# Shaping a nanobody against a TfoX/Sxy family protein

The target is a TfoX/Sxy family protein from Pokkaliibacter, possibly a single domain of it.

Target sequence: MALLPNLGPKSAALLAAIGITQAEQIAELGAVGVYHRLEQAGMKVSLNLLWAMAAGLQQRHWTALTASEKARLLMELEEWREWQRMSHAAADSGDT

Starting nanobody: EVQLVESGGGLVQAGGSLRLSCVASGIIFRSRLNAWYRQPPGNERDWVATIARGTILLADSVKGRFTVSRDNAKNTLYLQMNSLEPEDTATYYCWDNRNRIWGQGTLVTVSS

Modelled complex:
């Protein structure tokens, strides 16, 4: 059972390592949610995997993803990363 | 309170260049997602450029002509606009994703 368009064996193995083996799981979490889980698990993944999953969920080749769509995905990813800092004042806001 | 202030807009002839600045107060830009948007007269606000940790993205319509950067020492976001075209005429807005705020905008008018 193929996970999604644009995903090869290496990507599938990374996803399986965090318990993601079905396209439905990726659709439920969303591409950004899955990508963030890979980050949290310590996997070294490139943004190309994020593009591949986002496009694949729409049955599009990853090269068809526009720069605007990528910018929206990055905004969503930054929201997940901010949330994971547990809403603590980050070092870049300057207070202790 | 957090505030973003754009400057550097004006009237320029086609083929010309402008550099827009966005100075932040009450926040630090370093390592955050910031963006430039523009709103052409009578149209919706369109995405132009994003800068985030390790990543710069540009809209296809400005790729190769515009660049985005940050100067952490001055807490300033820049948009360098080269080879300007009449279609670039718009009010340009700075965006800070963490605080979800816009600046007041700076008008760019490109004449043919």
């Amino acid at each position: 059972m193929a996970l999604l368009p644009n995903l090869g064996p290496k990507s599938a193995a990374l996803l399986a390592a965090i318990g993601i083996t079905q396209a439905e799981q990726i659709a439920e979490l969303g591409a950004v949610g899955v990508y963030h889980r890979l980050e949290q698990a310590g996997m070294k993944v490139s943004l190309n995997l994020l593009w591949a999953m986002a496009a694949g969920l729409q049955q599009r080749h990853w090269t068809a993803l526009t720069a605007s769509e990528k910018a929206r995905l990055l905004m969503e990813l930054e929201e997940w990363r901010e949330w994971q800092r547990m809403s603590h004042a980050a070092a870049d806001s300057g207070d202790t | 309170e957090v505030q973003l202030v754009e400057s550097g807009g004006g009237l320029v002839q086609a083929g010309g260049s402008l550099r827009l600045s966005c100075v932040a107060s009450g926040i630090i830009f370093r390592s955050r997602l910031n963006a430039w948007y523009r709103q052409p007269p009578g149209n919706e606000r369109d995405w132009v450029a994003t800068i985030a940790r390790g990543t710069i993205l540009l809209a296809d319509s400005v790729k190769g002509r515009f660049t985005v950067s940050r100067d952490n020492a001055k807490n300033t976001l820049y948009l360098q606009m080269n080879s300007l075209e009449p279609e670039d005429t718009a009010t340009y807005y700075c965006w800070d994703n963490r605080n979800r705020i816009w600046g007041q905008g700076t008008l760019v008018t490109v004449s043919s």

The site is mostly helical, running from Ala67 and Ala71 through hydrophobic Leu74 and Met75 to acidic Glu78, Glu79 and Glu82. Numbering is sequential along each chain, not an antibody scheme, and every change is to the binder. All structures and binding outcomes here are computed; none is measured.

## Round 1: Leu33Asn + Leu57Ile

Q: What happens when Leu33 in CDR1 turns polar and Leu57 in CDR2 changes shape?

A: The modelled interface deteriorates sharply, and no reliable pose emerges. Leu33 originally rests on target Leu74, Met75 and Glu78, and Leu57 on Lys70, Ala71 and Leu74. Either change could disturb this largely hydrophobic packing.

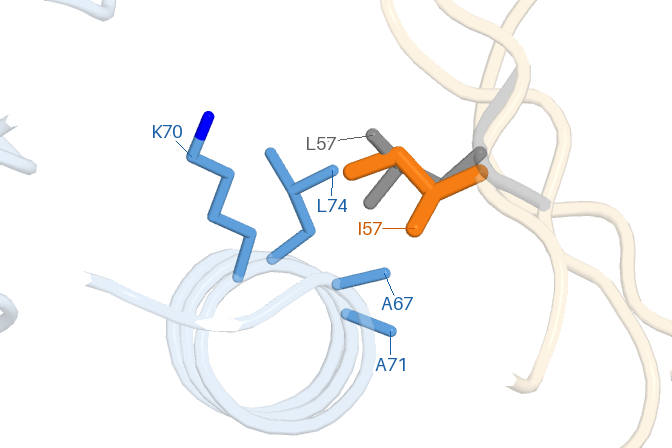
Leu57Ile beside target Lys70, Ala71 and Leu74, with the old side chain gray, the new one orange and target residues blue. The close-ups each come from a single predicted structure, whose polar contacts are dashed; the text follows the consensus of the predictions, so the two can differ.

## Round 2: Thr50Leu + Leu57Arg + Asn97Gln

Q: How do longer side chains fare in CDR2 and CDR3?

A: This variant is predicted to bind far worse and cannot be placed confidently. Beforehand, Thr50 grazes target Ala71 and Asn97 lies against Met75. Arg57 might be repelled by target Lys70, though the other changes could also be responsible.

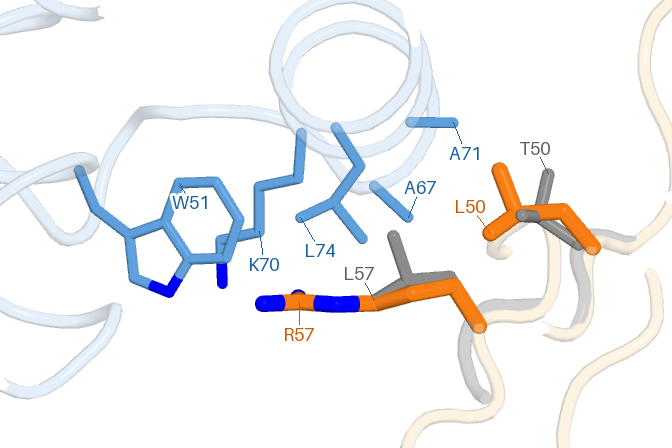
Leu57Arg and Thr50Leu, laid onto the earlier pose, near target Lys70, Ala71 and Leu74.

## Round 3: Leu33Ala + Thr55Leu

Q: What if position 33 shrinks while CDR2 position 55 grows?

A: Predicted binding is much worse, with no dependable pose. Thr55 only brushes target Leu47 and Leu74, whereas Leu33 sits centrally. Alanine probably leaves a gap over Leu74 and Met75, although its effect is not isolated.

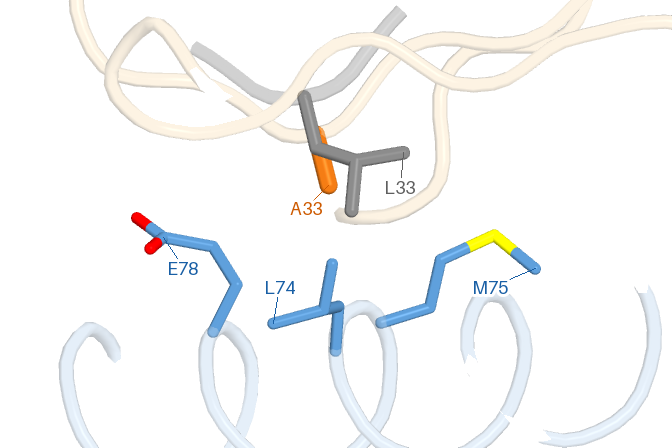
Leu33Ala beside target Leu74, Met75 and Glu78.

## Round 4: Ser31Gly + Ala52Leu + Leu58Ile

Q: What follows from glycine in CDR1 and these aliphatic swaps in CDR2?

A: The modelled interface improves, making this the running best. Ala52 has no lasting contact, but Leu52 reaches target Leu74 and Glu78. Position 31 still lacks steady contact, and 58 still skims Ala67. Added packing is the likeliest explanation, though all three changes carry forward together.

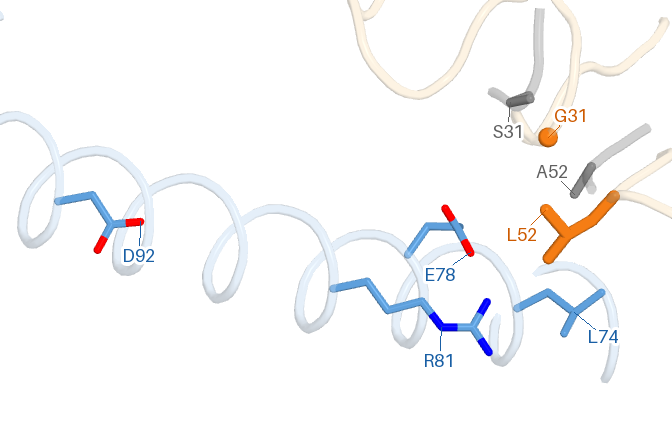
Ala52Leu and Ser31Gly, with target Leu74, Glu78 and Arg81.

## Round 5: Thr55Val + Asn97Ile

Q: How do hydrophobic replacements for these polar residues perform?

A: The pair is predicted to bind worse. Ile97 extends asparagine's contact with target Met75 to Glu78 and Glu79, but Val55 only grazes Leu47 and Leu74, where threonine now sits against Leu47. Touching more residues does not guarantee a better fit.

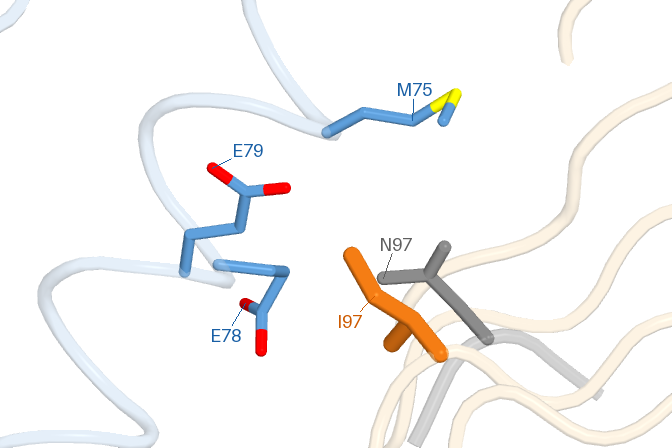
Asn97Ile beside target Met75, Glu78 and Glu79.

## Round 6: Asn97Thr

Q: What does threonine alone do at position 97?

A: The modelled interface deteriorates. The side chain leaves target Met75 and leans on Glu78 instead. Like isoleucine, threonine branches next to the backbone, a shape that may fit poorly here.

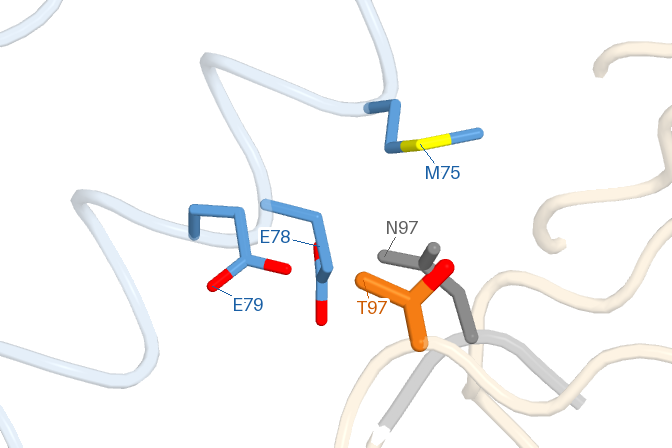
Asn97Thr beside target Met75, Glu78 and Glu79.

## Round 7: Arg100Lys

Q: Does it matter which positive residue occupies CDR3 position 100?

A: Lysine is predicted to bind better and joins the running best. Both residues form a salt bridge with target Glu79, so the contacts do not explain the gain.

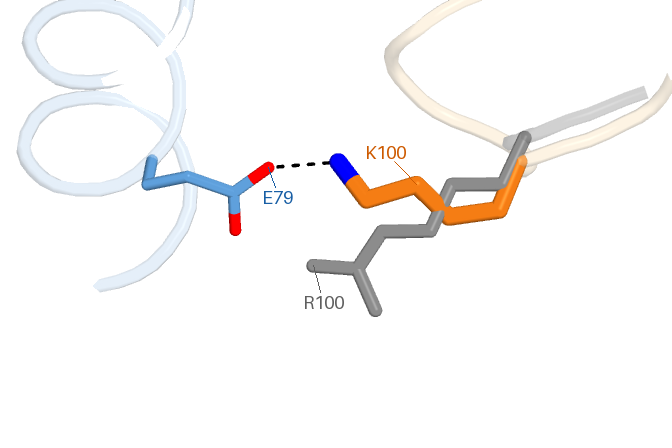
Arg100Lys beside target Glu79.

## Round 8: Asn97His

Q: What does histidine offer at position 97?

A: The modelled interface holds about level, so Asn97 stays. Histidine keeps the packing on target Met75 and hydrogen-bonds to its backbone and to Glu79. Binder Arg32 also stops crowding target Arg85. The cost of taking polar groups out of water may offset these apparent gains.

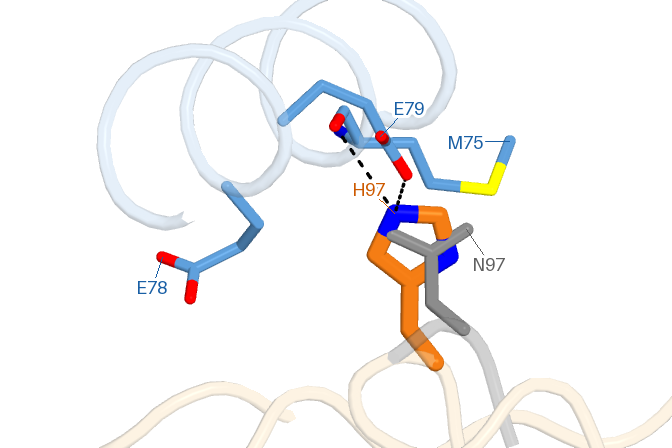
Asn97His beside target Met75, Glu78 and Glu79.

## Round 9: Arg30Glu + Thr55Ile + Leu57Phe

Q: What comes of reversing a CDR1 charge while enlarging two CDR2 residues?

A: The design is predicted to bind far worse. Position 30 has no steady contact either way, and Ile55 sits more loosely on target Leu47 than threonine does. Phe57 keeps leucine's partners and adds target Trp51. The ring may fit awkwardly, but the contacts leave the size of the loss unexplained.

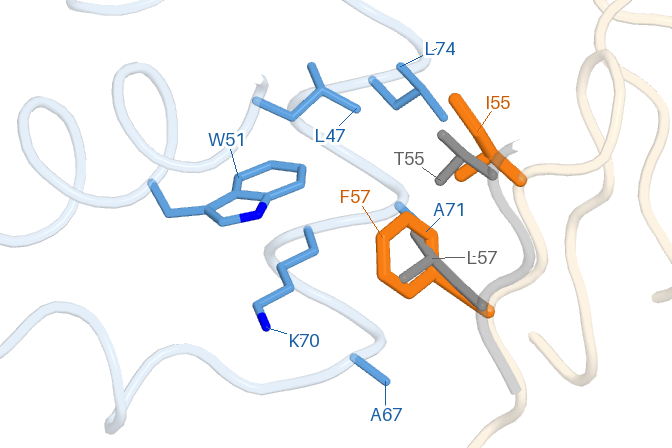
Leu57Phe and Thr55Ile near target Leu47, Trp51, Lys70 and Leu74.

## Round 10: Arg53Ser + Leu57Glu + Arg98Tyr

Q: What happens when CDR2 and CDR3 each lose an arginine and position 57 turns acidic?

A: The modelled interface deteriorates severely, leaving no trustworthy pose. Removing Arg53 could ease repulsion from target Arg81, but removing Arg98 sacrifices a salt bridge to Glu82. Glu57 also brings charge to a spot beside target Ala71 and Leu74, which plausibly suits leucine better.

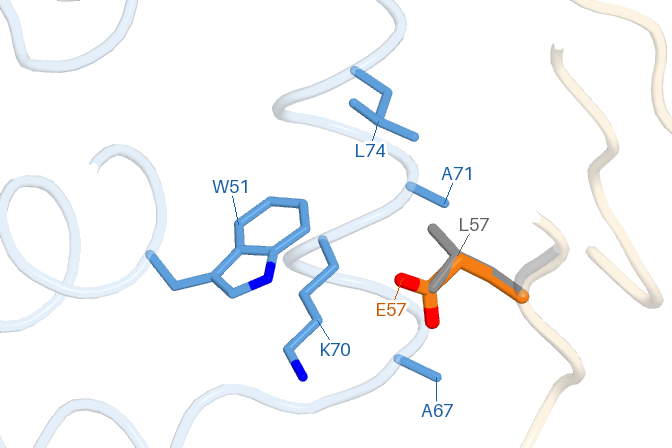
Leu57Glu, laid onto the earlier pose, near target Lys70, Ala71 and Leu74.

## Round 11: Asn34Leu + Thr55Ile

Q: How does Ile55 fare alongside leucine at CDR1 position 34?

A: Predicted binding is essentially unchanged, and neither change is kept. Position 34 makes no stable contact before or after, Ile55 rests on target Leu47 as threonine does, and binder Arg32 no longer neighbours target Arg85. This tolerance suggests that Ile55 is not the main problem in round 9.

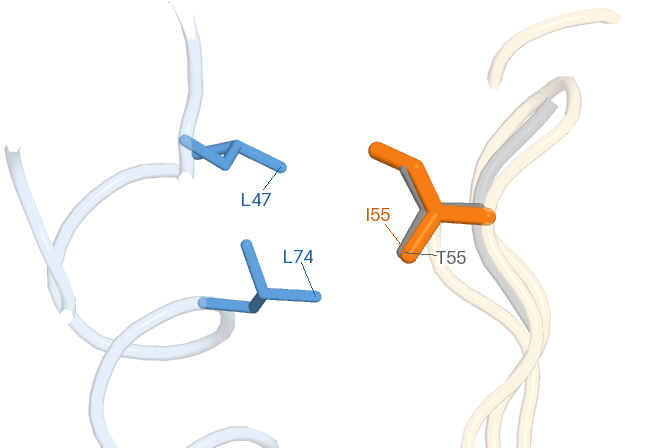
Thr55Ile beside target Leu47 and Leu74.

## Round 12: Asn97Leu + Asn99Asp

Q: What do leucine and aspartate bring to CDR3?

A: The modelled interface improves, and both enter the running best. Leu97 spreads from target Met75 onto Glu78 and Glu79, while position 99 remains without steady contact. The like-charge approach of binder Arg32 to target Arg85 disappears, as it does in the neutral rounds 8 and 11. Ile97 reaches the same partners in round 5, so leucine's shape may matter, but the accompanying changes prevent a clean comparison.

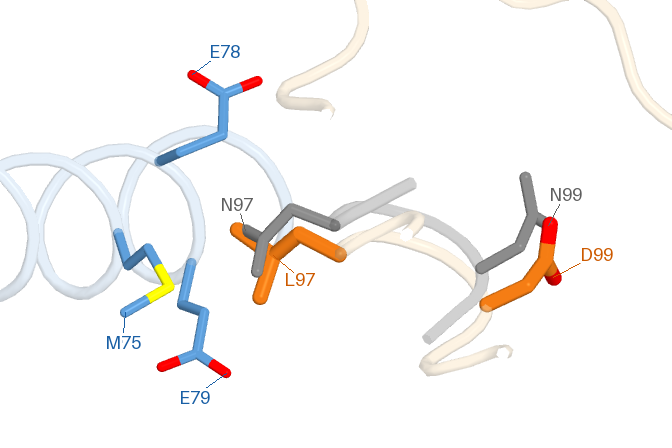
Asn97Leu and Asn99Asp, with target Met75, Glu78 and Glu79.

## Round 13: Leu57Val

Q: What does a slightly smaller hydrophobic residue do at position 57?

A: This single change is predicted to bind far worse. Valine gives up target Lys70, Ala71 and Leu74 for Ala67, and binder Thr55 loses its contact with Leu74. Hydrophobicity alone appears insufficient without leucine's reach and shape.

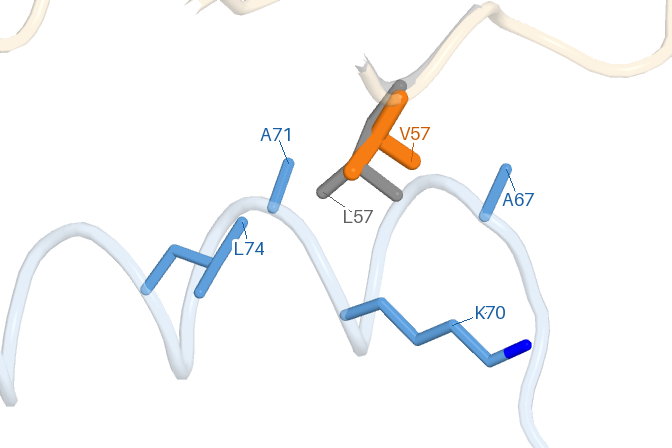
Leu57Val beside target Ala67, Lys70, Ala71 and Leu74.

## Round 14: Thr50Asn + Leu52Phe + Arg98Gln

Q: What results from amides at positions 50 and 98 and a ring at 52?

A: The modelled interface deteriorates greatly, and its pose becomes uncertain. Thr50 has only light contact with target Ala71 and Leu74. Phe52 may crowd the space leucine fills against Leu74 and Glu78, and neutral Gln98 cannot form the salt bridge to Glu82.

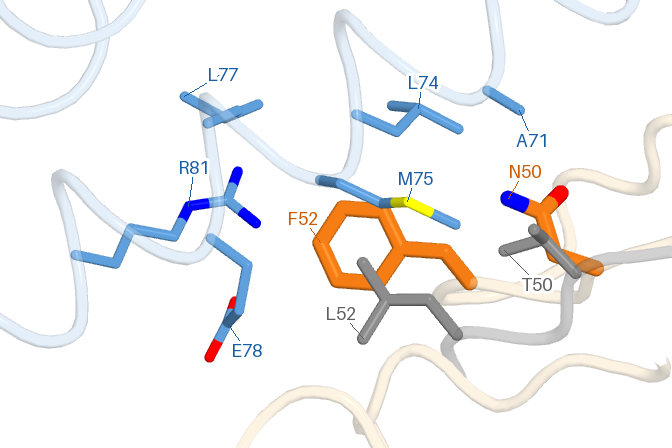
Leu52Phe and Thr50Asn near target Ala71, Leu74 and Glu78.

## Round 15: Leu97Met

Q: How does methionine compare with leucine at position 97?

A: The two are predicted to bind about equally, so leucine stays. Both lie against target Met75, Glu78 and Glu79, suggesting that either flexible hydrophobic side chain can cover this patch.

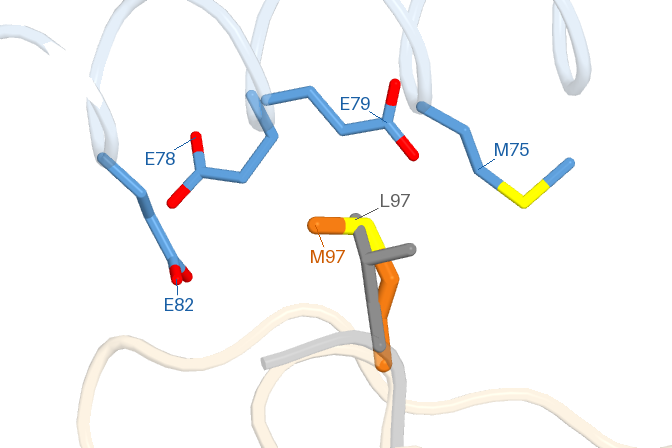
Leu97Met beside target Met75, Glu78 and Glu79.

## Round 16: Leu33Pro + Leu52Asp + Leu97Phe

Q: What happens when proline, aspartate and phenylalanine replace three leucines?

A: Predicted binding is far worse, with no convincing pose. These leucines together cover target Leu74, Met75, Glu78 and Glu79. Proline may distort CDR1, Asp52 may repel Glu78, and Phe97 may be too bulky; their effects cannot be separated.

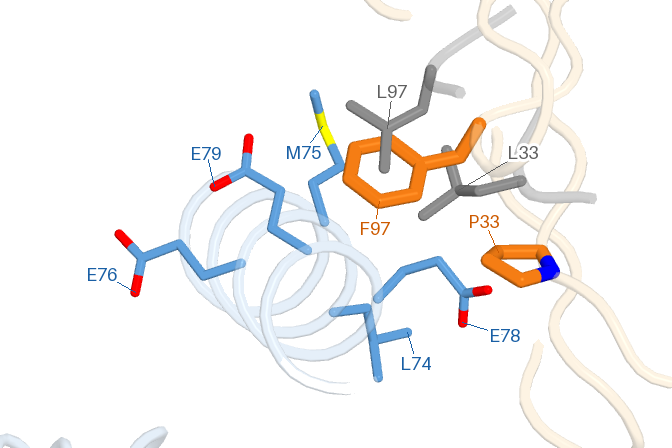
Leu97Phe and Leu33Pro near target Leu74, Met75, Glu78 and Glu79.

## What this target wants

The overall best comes from round 12 and carries Ser31Gly + Ala52Leu + Leu58Ile + Asn97Leu + Asn99Asp + Arg100Lys. It is predicted to bind far better than the start, with moderate confidence in its interface.

Final nanobody: EVQLVESGGGLVQAGGSLRLSCVASGIIFRGRLNAWYRQPPGNERDWVATILRGTILIADSVKGRFTVSRDNAKNTLYLQMNSLEPEDTATYYCWDLRDKIWGQGTLVTVSS

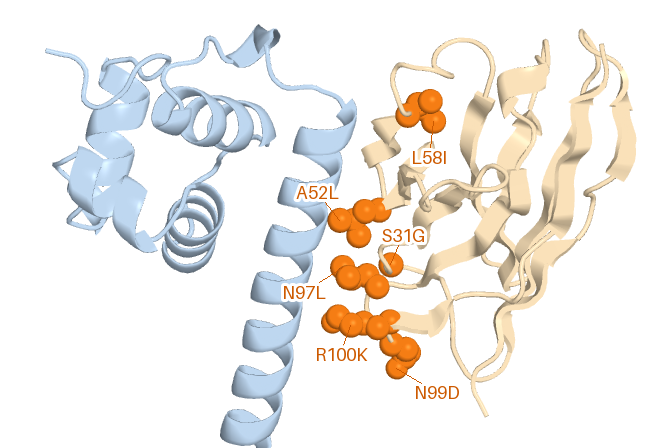
The final complex, with the target pale blue, the binder pale orange and side chains that differ from the start as orange spheres.

The predictions favor hydrophobic cover around target Leu74 and Met75: leucine at binder positions 33, 52 and 57, and leucine or methionine at 97. Binder Trp47, never varied, extends this cover to target Ala67, Ser68 and Ala71.

Positive binder residues meet the target's glutamates: Arg53 pairs with Glu78, Arg98 with Glu82, and Lys100, preferred over arginine, with Glu79. Both arginines also lie near positive target residues, and neither is tested alone.

The predictions most directly disfavor valine at binder position 57 and threonine at 97. Every variant replacing Leu33, Leu57 or Arg98 is also predicted to bind far worse, though usually with other changes present, so these residues are best preserved.